# Reading an Antibody Interface, Round by Round

The target is the GYD domain-containing protein from Actinomycetota.

Target sequence: MFTYVGLVRLTEEGQGKLHEAPTYLEKIGKIIEEEGGILEDVYAVMGPWDFFAIVKYPDNETAFRVLARIGMLEVVKTETFPAEKVDVFFKALV

Starting binder, an antibody Fv with heavy (H:) and light (L:) chains, each numbered sequentially: VH: DVQLQESGPSLVKPSQTLSLTCSVTGDSIDRQAWSWIRKFPGNRLEYMGFVIDEERAYYNPSLKSRISITRDTSKNQYYLDLNSVTTEDTATYYCANYLGTYWGQGTLVTVSA VL: DIVLTQSPATLSVTPGNSVSLSCRASQSVGTRLHWYQQKSHESPRLLIKYATESVSGIPSRFSGSGSGTDFTLSINSVETEDFGMYFCQQRSVHSITFGGGTKLEIK

The two are predicted to dock like this:
């Protein structure tokens, strides 16, 4: 499993349905699990983004399938980054 | 398709460590999260925990000081270690994937002097 | 710590009749509630996922309803192969618990 970081922002449609936000987050978590991922943590954050998520996927193909299905909900915009623990990154410099 | 098989001792003495192996075929274990569940003699199920990788596992708080779940991707196996067992740990132990769509047959482990 | 309370503990039924099994959560779990069947000498089998969603290979006589704290598994026209234990489970990466189970037995 590989680690990904997701930044999530509500669209105008998503903001107009903010009282439904817990339901949409639940649907997103379900999509992630159905595709073979694990939603490890989600934080509500301050700044230009609304949520920060840590997700595990088995490969990039899975990550892209999840992003496409989340996009079909039309309630969020996301930026997703592959990520590594800093120890792994420094070992690769040797 | 995906198949899981528990293996290990059927009898463990009190205060010892219970160690079980789950062998997985039909998929690579690094593509999912994997669980241990046990059923007590009174038909009560207890979720023990799951492992994602070498860095991340979830453990039931009631077991947290005694439990370890680990994996070996080269053998396509994952493991349960439960320390300091008592007769209350007598149960049928199951391996399963995190989503609960695949289960092993279960193995009865008796803790007795 | 989320406690799932299943009722009744035992349900006796004549095949062909319909039944409903209850699961109540101590706090809201949204729709993250799943139903399992365990027959004698078998491993648990997933019947319903996410409170209401069907699982491939499960007969259509099994259905789920509810959200939040109150959940129901319904079996329309119980068949002889349906007797056994039924468990609800709530699941997230931070908390996973089973209910105490309901035994479905022949009357």

Every structure and every outcome here is computed; nobody has made these binders or measured their binding.

## Round 1

Q: The starting design is the first incumbent, the design each change must beat. Four changes arrive together: H:Arg31 to Tyr, H:Glu55 to Pro, L:Tyr50 to Asn and L:Arg91 to Lys. H:Arg31 packs against target Pro58 and forms a salt bridge with target Asp59. H:Glu55 pairs with target Lys85, L:Tyr50 covers target Lys30 and hydrogen-bonds to target Glu33, and L:Arg91 pairs with Glu33 too. Does this variant hold on to the target more tightly?

A: Seemingly not; its predicted grip loosens greatly, and the incumbent stays. The model finds no placement it trusts, so there are no new contacts to read. One likely factor is that Tyr31 has no positive charge to offer Asp59.

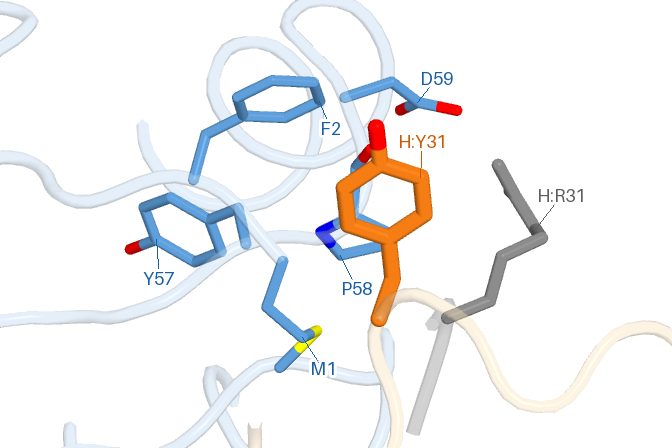
H:Arg31 to Tyr, laid onto the earlier design's pose near target Pro58 and Asp59, with the old side chain gray, the new one orange and the target's residues blue. Here and below, any dashes link polar atoms that lie close in one sampled model; a bond that most other predictions lack is treated as absent in the text.

## Round 2

Q: Now H:Arg31 to Phe comes with H:Glu55 to Trp. The old pair makes salt bridges with target Asp59 and target Lys85, and Arg31 also rests on target Pro58. Tell me plainly whether the pair helps or harms the binder's binding.

A: Harms, by prediction, though less drastically than the last set; the incumbent stays. Again the model offers no dependable pose. Both new side chains are uncharged, so neither salt bridge could survive, which may be the trouble.

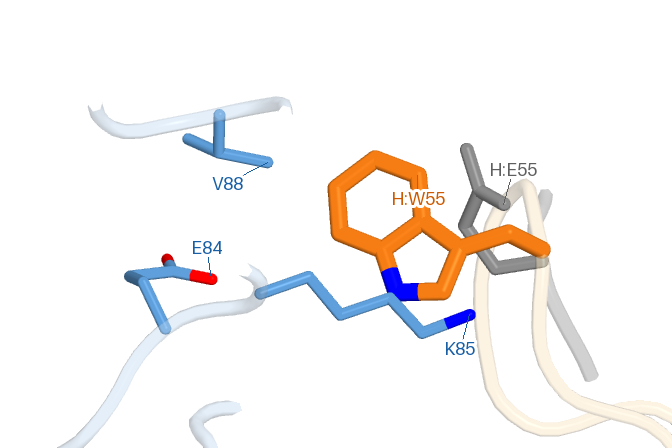
H:Glu55 to Trp, beside target Glu84, Lys85 and Val88.

## Round 3

Q: Two light-chain changes: L:Tyr50 to Glu and L:Val93 to Tyr. Tyr50 lies on target Lys30 and hydrogen-bonds to target Glu33, while Val93 packs against target Glu40. Would they leave the binder binding the target any differently from the incumbent?

A: Yes, far more weakly, the prediction says, and the incumbent stays. The new contacts can't be read with confidence. Glu50 probably sits badly here, since it brings a negative charge towards Glu33.

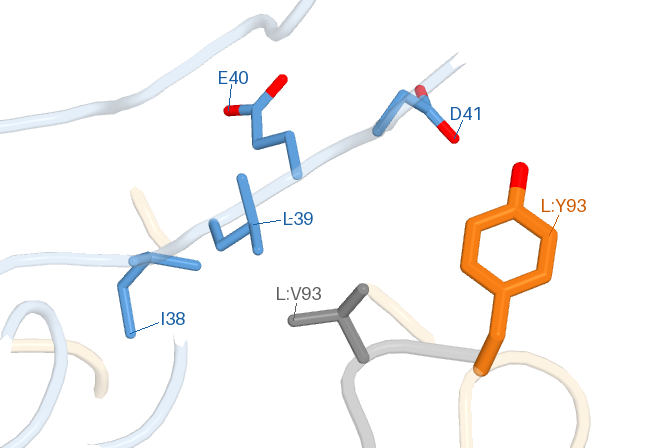
L:Val93 to Tyr, laid onto the earlier design's pose near target Ile38, Leu39, Glu40 and Asp41.

## Round 4

Q: L:Arg32 to Ser joins L:Tyr50 to Ile. Arg32 forms a salt bridge with target Glu33; Tyr50 hydrogen-bonds to that same residue and packs on target Lys30. If this variant were made, would it lose grip on the target?

A: Yes, its grip is predicted to loosen badly, so the incumbent stays. No reliable pose emerges. Neither replacement carries a charge to answer Glu33, a plausible cause.

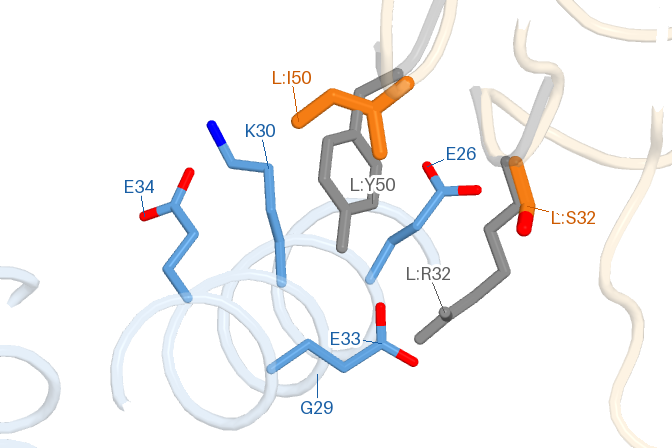
L:Tyr50 to Ile and L:Arg32 to Ser, laid onto the earlier design's pose around target Glu26, Lys30 and Glu33.

## Round 5

Q: Four changes: H:Gln32 to Tyr, H:Asp53 to Tyr, L:Gly30 to Leu and L:Thr31 to Arg. Gln32 only grazes target Met1, and Gly30 only grazes target Glu26. Asp53 pairs with target Lys56. Thr31 hydrogen-bonds to Glu26 through both its backbone and its side chain. Would these changes make the binder better?

A: Probably not; it looks much worse in the prediction, and the incumbent stays. The model cannot settle the variant on the target. Tyr53 has no negative charge for Lys56, which may contribute.

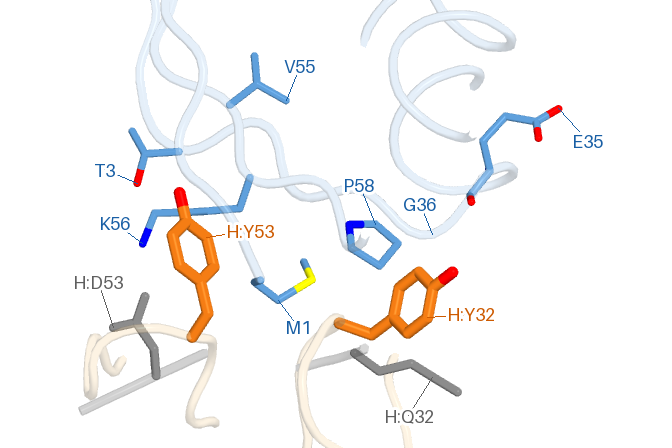
H:Asp53 to Tyr and H:Gln32 to Tyr, laid onto the earlier design's pose near target Met1, Lys56 and Pro58.

## Round 6

Q: Next come H:Ile52 to Val, H:Leu99 to Val, L:Gly30 to Arg and L:Arg32 to Gly. Ile52 packs on target Met1, Ile38, Glu40 and Lys56. Leu99 lightly brushes target Glu33, Gly30 does the same to target Glu26, and Arg32 forms a salt bridge with Glu33. Does this variant hold on more tightly?

A: Seemingly not; the predicted grip loosens greatly, and the incumbent stays. Its pose is too uncertain to interpret. Gly32 has no side chain to pair with Glu33, so that lost charge is a fair suspect.

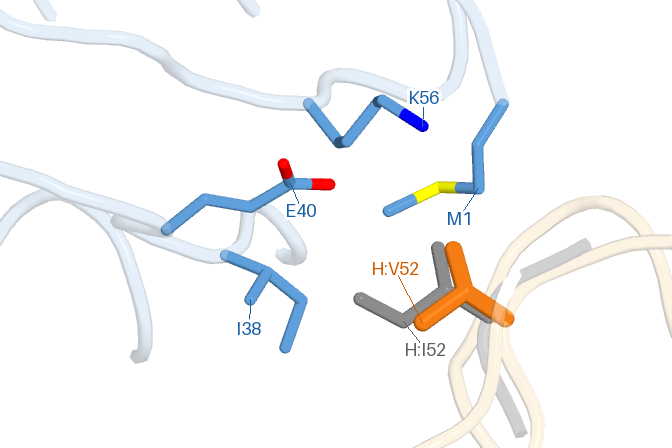
H:Ile52 to Val, laid onto the earlier design's pose near target Met1, Ile38, Glu40 and Lys56.

## Round 7

Q: Four changes: H:Asp30 to Phe, H:Glu54 to Asp, L:Glu53 to Asp and L:His94 to Lys. Asp30 shares a backbone-to-backbone hydrogen bond with target Met1. Glu54 has no steady contact. Glu53 pairs with target Lys30 but sits near the like charge of target Glu34. His94 hydrogen-bonds to target Asp41 and to the backbone of target Glu40. Tell me plainly whether this set helps or harms binding.

A: Helps, by prediction, and the variant becomes the new incumbent. Phe30 keeps the backbone bond and also packs on Met1 and target Phe2. Asp53 behaves as Glu53 did, Asp54 still touches nothing steadily, and Lys94 loses the histidine's bonds. H:Ile52 no longer packs on Met1. The added greasy contact from Phe30 is the likeliest gain, though the four were never separated.

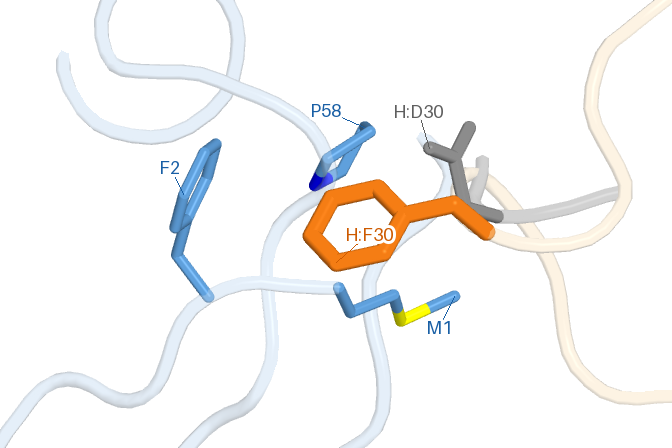
H:Asp30 to Phe, beside target Met1, Phe2 and Pro58.

## Round 8

Q: L:Ser54 to Leu and L:Ile96 to Thr. Neither old residue has a steady contact with the target. Would they leave the binder binding any differently from the incumbent?

A: Yes, more strongly, according to the prediction, and this pair is carried forward. The new residues still make no steady contact. Elsewhere, H:Tyr58 gains packing and a hydrogen bond on target Glu40, H:Tyr98 loses its hydrogen bond to target Glu33, and H:Arg56 now sits near the like charge of target Lys85. These contacts don't show how the two changes would cause the gain.

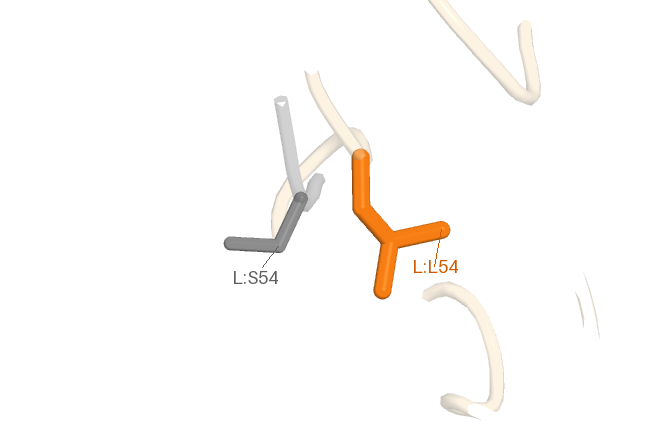
L:Ser54 to Leu, with no target residue close enough to be drawn.

## Round 9

Q: L:Gly30 to Lys and L:Thr31 to Lys. In the current incumbent, both old residues make only slight contact with target Glu26. If this variant were made, would it lose grip on the target?

A: Yes, its grip is predicted to loosen, and the incumbent stays. Lys30 does pack on Glu26, but Lys31 finds no steady partner. Positive charge near a glutamate sounds promising, so the contacts leave this result unexplained.

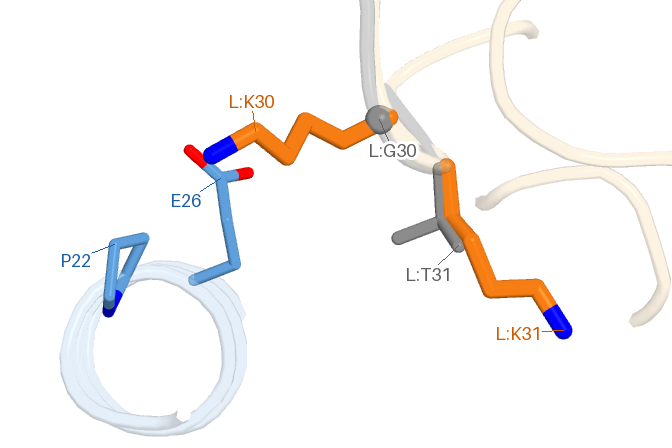
L:Gly30 to Lys and L:Thr31 to Lys, near target Pro22 and Glu26.

## Round 10

Q: H:Arg31 to Tyr returns, now with H:Ile52 to His. Arg31 still packs on target Pro58 and pairs with target Asp59; Ile52 packs on target Ile38 and Lys56. Would these changes make the binder better?

A: Probably not; it looks far worse in the prediction, and the incumbent stays. No trustworthy pose comes back. Histidine is more polar than isoleucine, perhaps a poor exchange against Ile38.

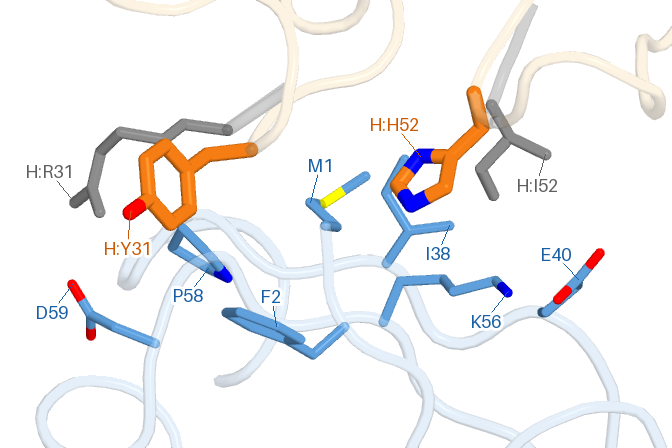
H:Ile52 to His and H:Arg31 to Tyr, laid onto the earlier design's pose near target Ile38, Lys56, Pro58 and Asp59.

## Round 11

Q: L:Tyr50 to Gly with L:Val93 to Ile. Tyr50 packs on target Lys30 and Glu33 and hydrogen-bonds to Glu33; Val93 packs on target Glu40. Does this variant hold on to the target more tightly?

A: Seemingly not; its predicted grip loosens sharply, and the incumbent stays. The model is unsure where the variant sits. Glycine has no side chain to replace the tyrosine's contacts, a probable reason.

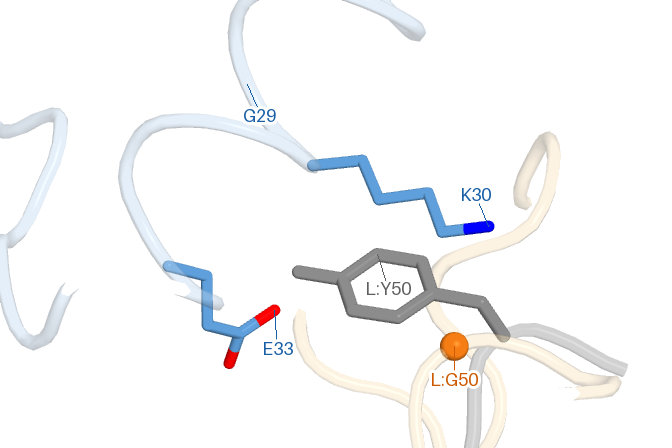
L:Tyr50 to Gly, beside target Gly29, Lys30 and Glu33.

## Round 12

Q: Four changes: H:Phe30 to Met, H:Tyr58 to Phe, H:Tyr98 to Pro and L:Tyr50 to Trp. Phe30 packs on target Met1 and Phe2 and keeps its backbone bond to Met1. Tyr58 packs on and hydrogen-bonds to target Glu40, Tyr98 packs on target Ile38, and L:Tyr50 covers target Lys30 and Glu33, with a hydrogen bond to Glu33. Tell me plainly whether the set helps or harms binding.

A: Harms, and heavily, by prediction; the incumbent stays. There is no firm pose to inspect. Proline lacks the ring that Tyr98 lays on Ile38, which may matter, but the changes can't be told apart.

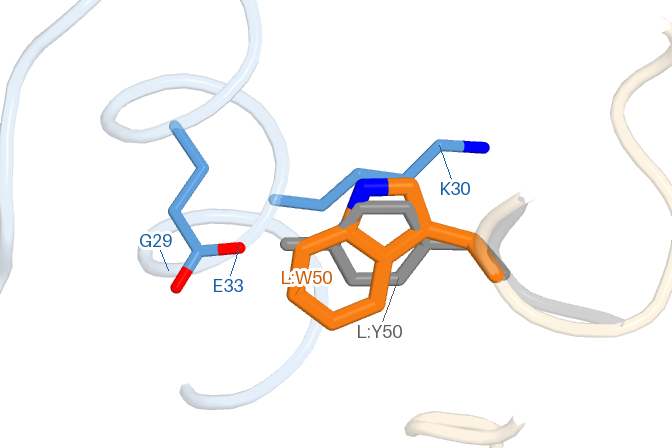
L:Tyr50 to Trp, laid onto the earlier design's pose near target Gly29, Lys30 and Glu33.

## Round 13

Q: H:Arg31 to Ser, H:Tyr98 to Phe, L:Thr31 to Leu and L:Lys94 to Ile. H:Arg31 holds target Pro58 and Asp59, Tyr98 packs on target Ile38, and L:Thr31 barely meets target Glu26. Lys94 now has a salt bridge with target Asp41. Would these changes leave the binder binding any differently from the incumbent?

A: Yes, much more weakly, the prediction says, and the incumbent stays. The binder moves to a different place. Ser31 hydrogen-bonds through its backbone to target His19, Phe98 packs on target Gln15 and Leu18, Ile94 packs on target Ala44, Val45 and Met46, and Leu31 has no steady contact. Losing two positive charges, at H:31 and L:94, may have loosened the original site.

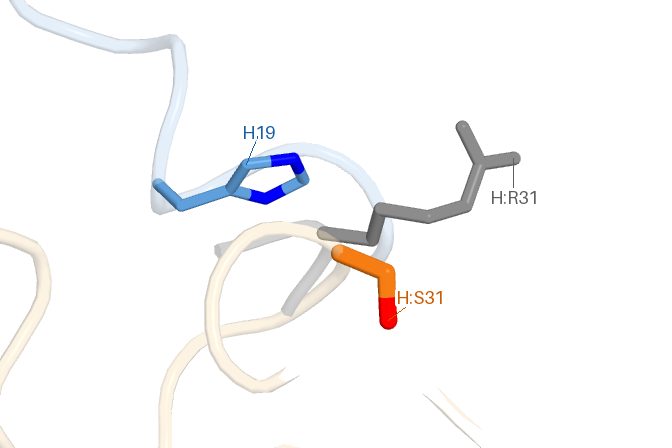
H:Arg31 to Ser near target His19, with the old binder laid onto the new pose.

## Round 14

Q: H:Arg31 to Ile and H:Glu55 to Asp. Arg31 packs on target Pro58 and pairs with target Asp59, while Glu55 now pairs with target Lys91. If this variant were made, would it lose grip on the target?

A: Yes, its grip is predicted to loosen greatly, so the incumbent stays. The pose is unresolved. Asp55 keeps its negative charge, whereas Ile31 has none to offer Asp59, so position 31 is the likelier culprit.

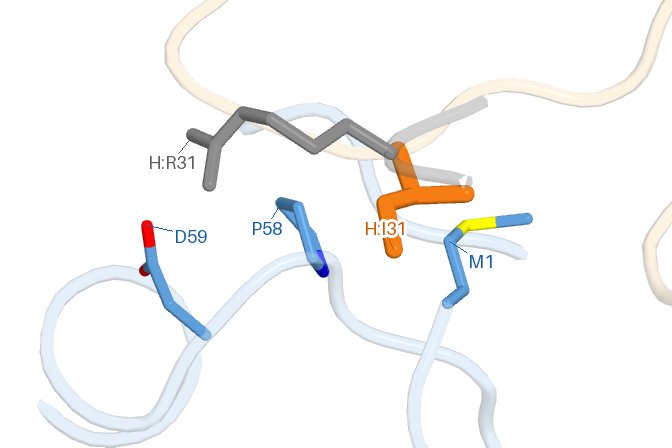
H:Arg31 to Ile, laid onto the earlier design's pose near target Met1, Pro58 and Asp59.

## Round 15

Q: H:Arg56 to Asp and L:Tyr50 to Phe. Arg56 pairs with target Glu40 but lies near the like charge of target Lys85. Tyr50 packs on target Lys30 and Glu33 and hydrogen-bonds to Glu33. Would these changes make the binder better?

A: Probably, yes: the prediction favors it, and it becomes the new incumbent. Asp56 now pairs with target Lys56, though it sits near the like charge of Glu40. Phe50 keeps the packing and gives up the hydrogen bond. Removing Arg56 from beside Lys85 may help; the two changes weren't tested apart.

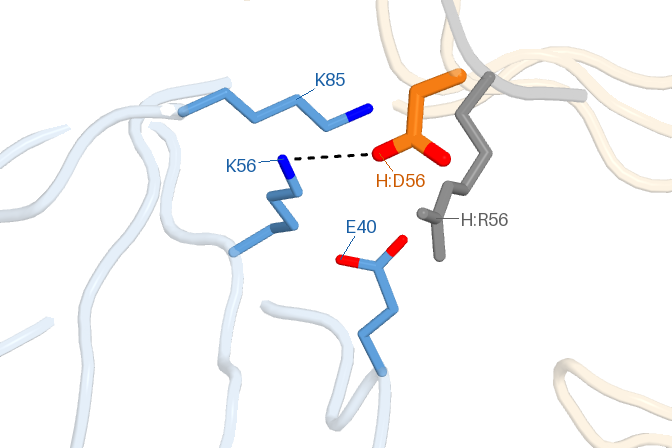
H:Arg56 to Asp, among target Glu40, Lys56 and Lys85.

## Round 16

Q: H:Tyr98 to Ile and L:Phe50 back to Tyr. Tyr98 packs on target Ile38, and Phe50 packs on target Lys30 and Glu33. Does this variant hold on to the target more tightly?

A: Seemingly not; its predicted grip loosens, and the incumbent stays. Tyr50 regains its hydrogen bond to Glu33, but Ile98 has no steady contact. Losing the larger aromatic side chain at 98 is a likely cost.

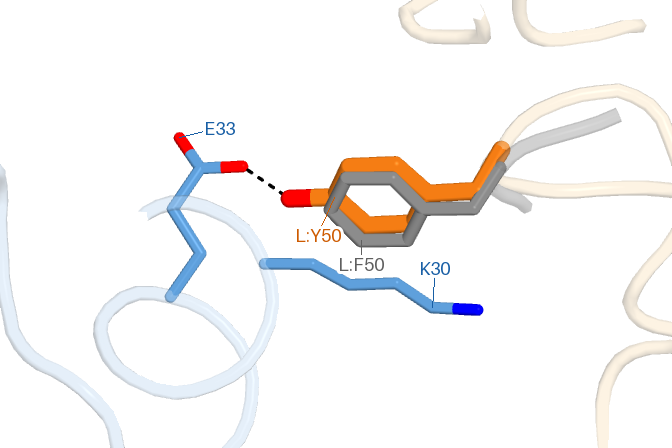
L:Phe50 to Tyr, beside target Lys30 and Glu33.

## Round 17

Q: H:Ile52 to Val, H:Tyr58 to Phe, L:Phe50 to Leu and L:Val93 to Glu. Ile52 packs on target Met1, Ile38 and Lys56; Tyr58 packs on and hydrogen-bonds to target Glu40. Phe50 packs on target Lys30 and Glu33, and Val93 on Glu40. Tell me plainly whether the set helps or harms binding.

A: Harms, by a wide predicted margin, and the incumbent stays. Val52 keeps its old contacts, and Leu50 keeps its own while adding target Glu34. Glu93 shifts to target Leu39, L:His34 gains a hydrogen bond to Glu33, and L:Asp53 loses its salt bridge with Lys30. Phe58 has no steady contact; without tyrosine's hydroxyl it cannot keep the bond to Glu40, a likely part of the loss.

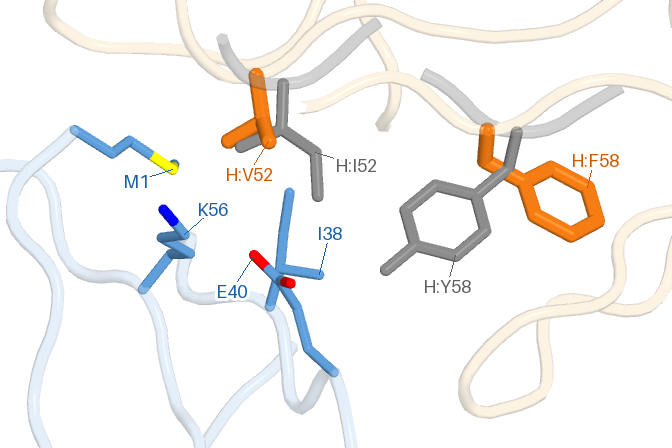
H:Ile52 to Val and H:Tyr58 to Phe, near target Met1, Ile38, Glu40 and Lys56.

## Round 18

Q: H:Glu55 to Trp and L:Asp53 to Trp. Glu55 now lies near the like charge of target Asp87. L:Asp53 pairs with target Lys30, with target Glu34's like charge close by. Would these changes leave the binder binding any differently from the incumbent?

A: Yes, far more weakly, by prediction, and the incumbent stays. H:Trp55 packs on target Lys85 and Val88, but L:Trp53 makes only slight contact with Lys30 and Glu34. Tryptophan cannot replace the salt bridge to Lys30, which may explain part of the drop.

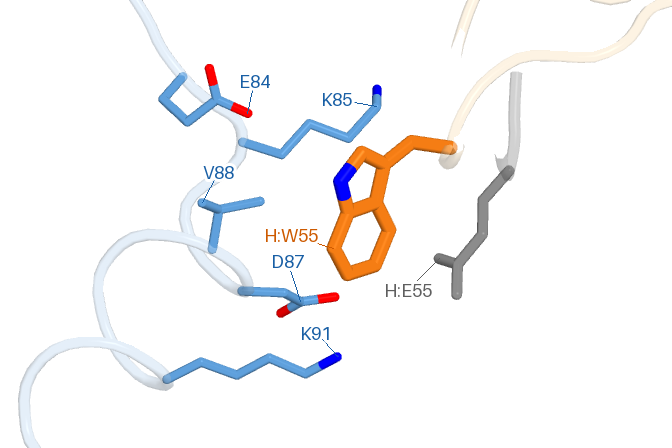
H:Glu55 to Trp, among target Lys85, Asp87, Val88 and Lys91.

## The final design

The overall best is the Round 15 design, predicted to bind far better than the start. It carries H:Phe30, H:Asp54, H:Asp56, L:Phe50, L:Asp53, L:Leu54, L:Lys94 and L:Thr96.

Final binder: VH: DVQLQESGPSLVKPSQTLSLTCSVTGDSIFRQAWSWIRKFPGNRLEYMGFVIDDEDAYYNPSLKSRISITRDTSKNQYYLDLNSVTTEDTATYYCANYLGTYWGQGTLVTVSA VL: DIVLTQSPATLSVTPGNSVSLSCRASQSVGTRLHWYQQKSHESPRLLIKFATDLVSGIPSRFSGSGSGTDFTLSINSVETEDFGMYFCQQRSVKSTTFGGGTKLEIK

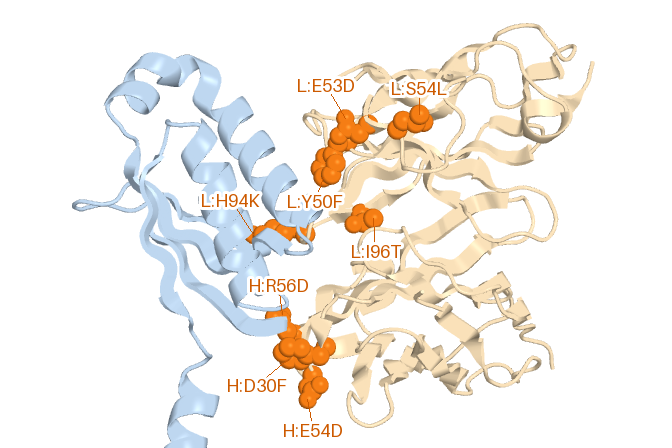
The whole final complex, target pale blue and binder pale orange, with the side chains that differ from the start as orange spheres.

## What this target wants from a binder

The predictions favor matching charges around a small greasy patch. Keep H:Arg31 for target Asp59: Tyr, Phe, Ser and Ile all appear in losing sets. L:Arg32 and L:Arg91 face target Glu33, and even Lys at 91 came with a loss. Keep L:Asp53 for target Lys30, and prefer Asp to Arg at H:56, near target Lys56 and Lys85.

For the greasy patch, the predictions favor Phe at H:30 on target Met1 and Phe2, Ile at H:52, and Tyr at H:98 on target Ile38. H:Tyr58 seems to need its hydroxyl for target Glu40. L:50 favors Phe, with Tyr second; Asn, Glu, Ile, Gly, Trp and Leu all came with losses. L:Val93 is best left alone, as Tyr, Ile and Glu there fared no better.

Avoid replacing H:Glu55, and avoid bulk or added charge at L:30 and L:31. Most changes were tested in company, so treat each position's lesson as a lead rather than a proof.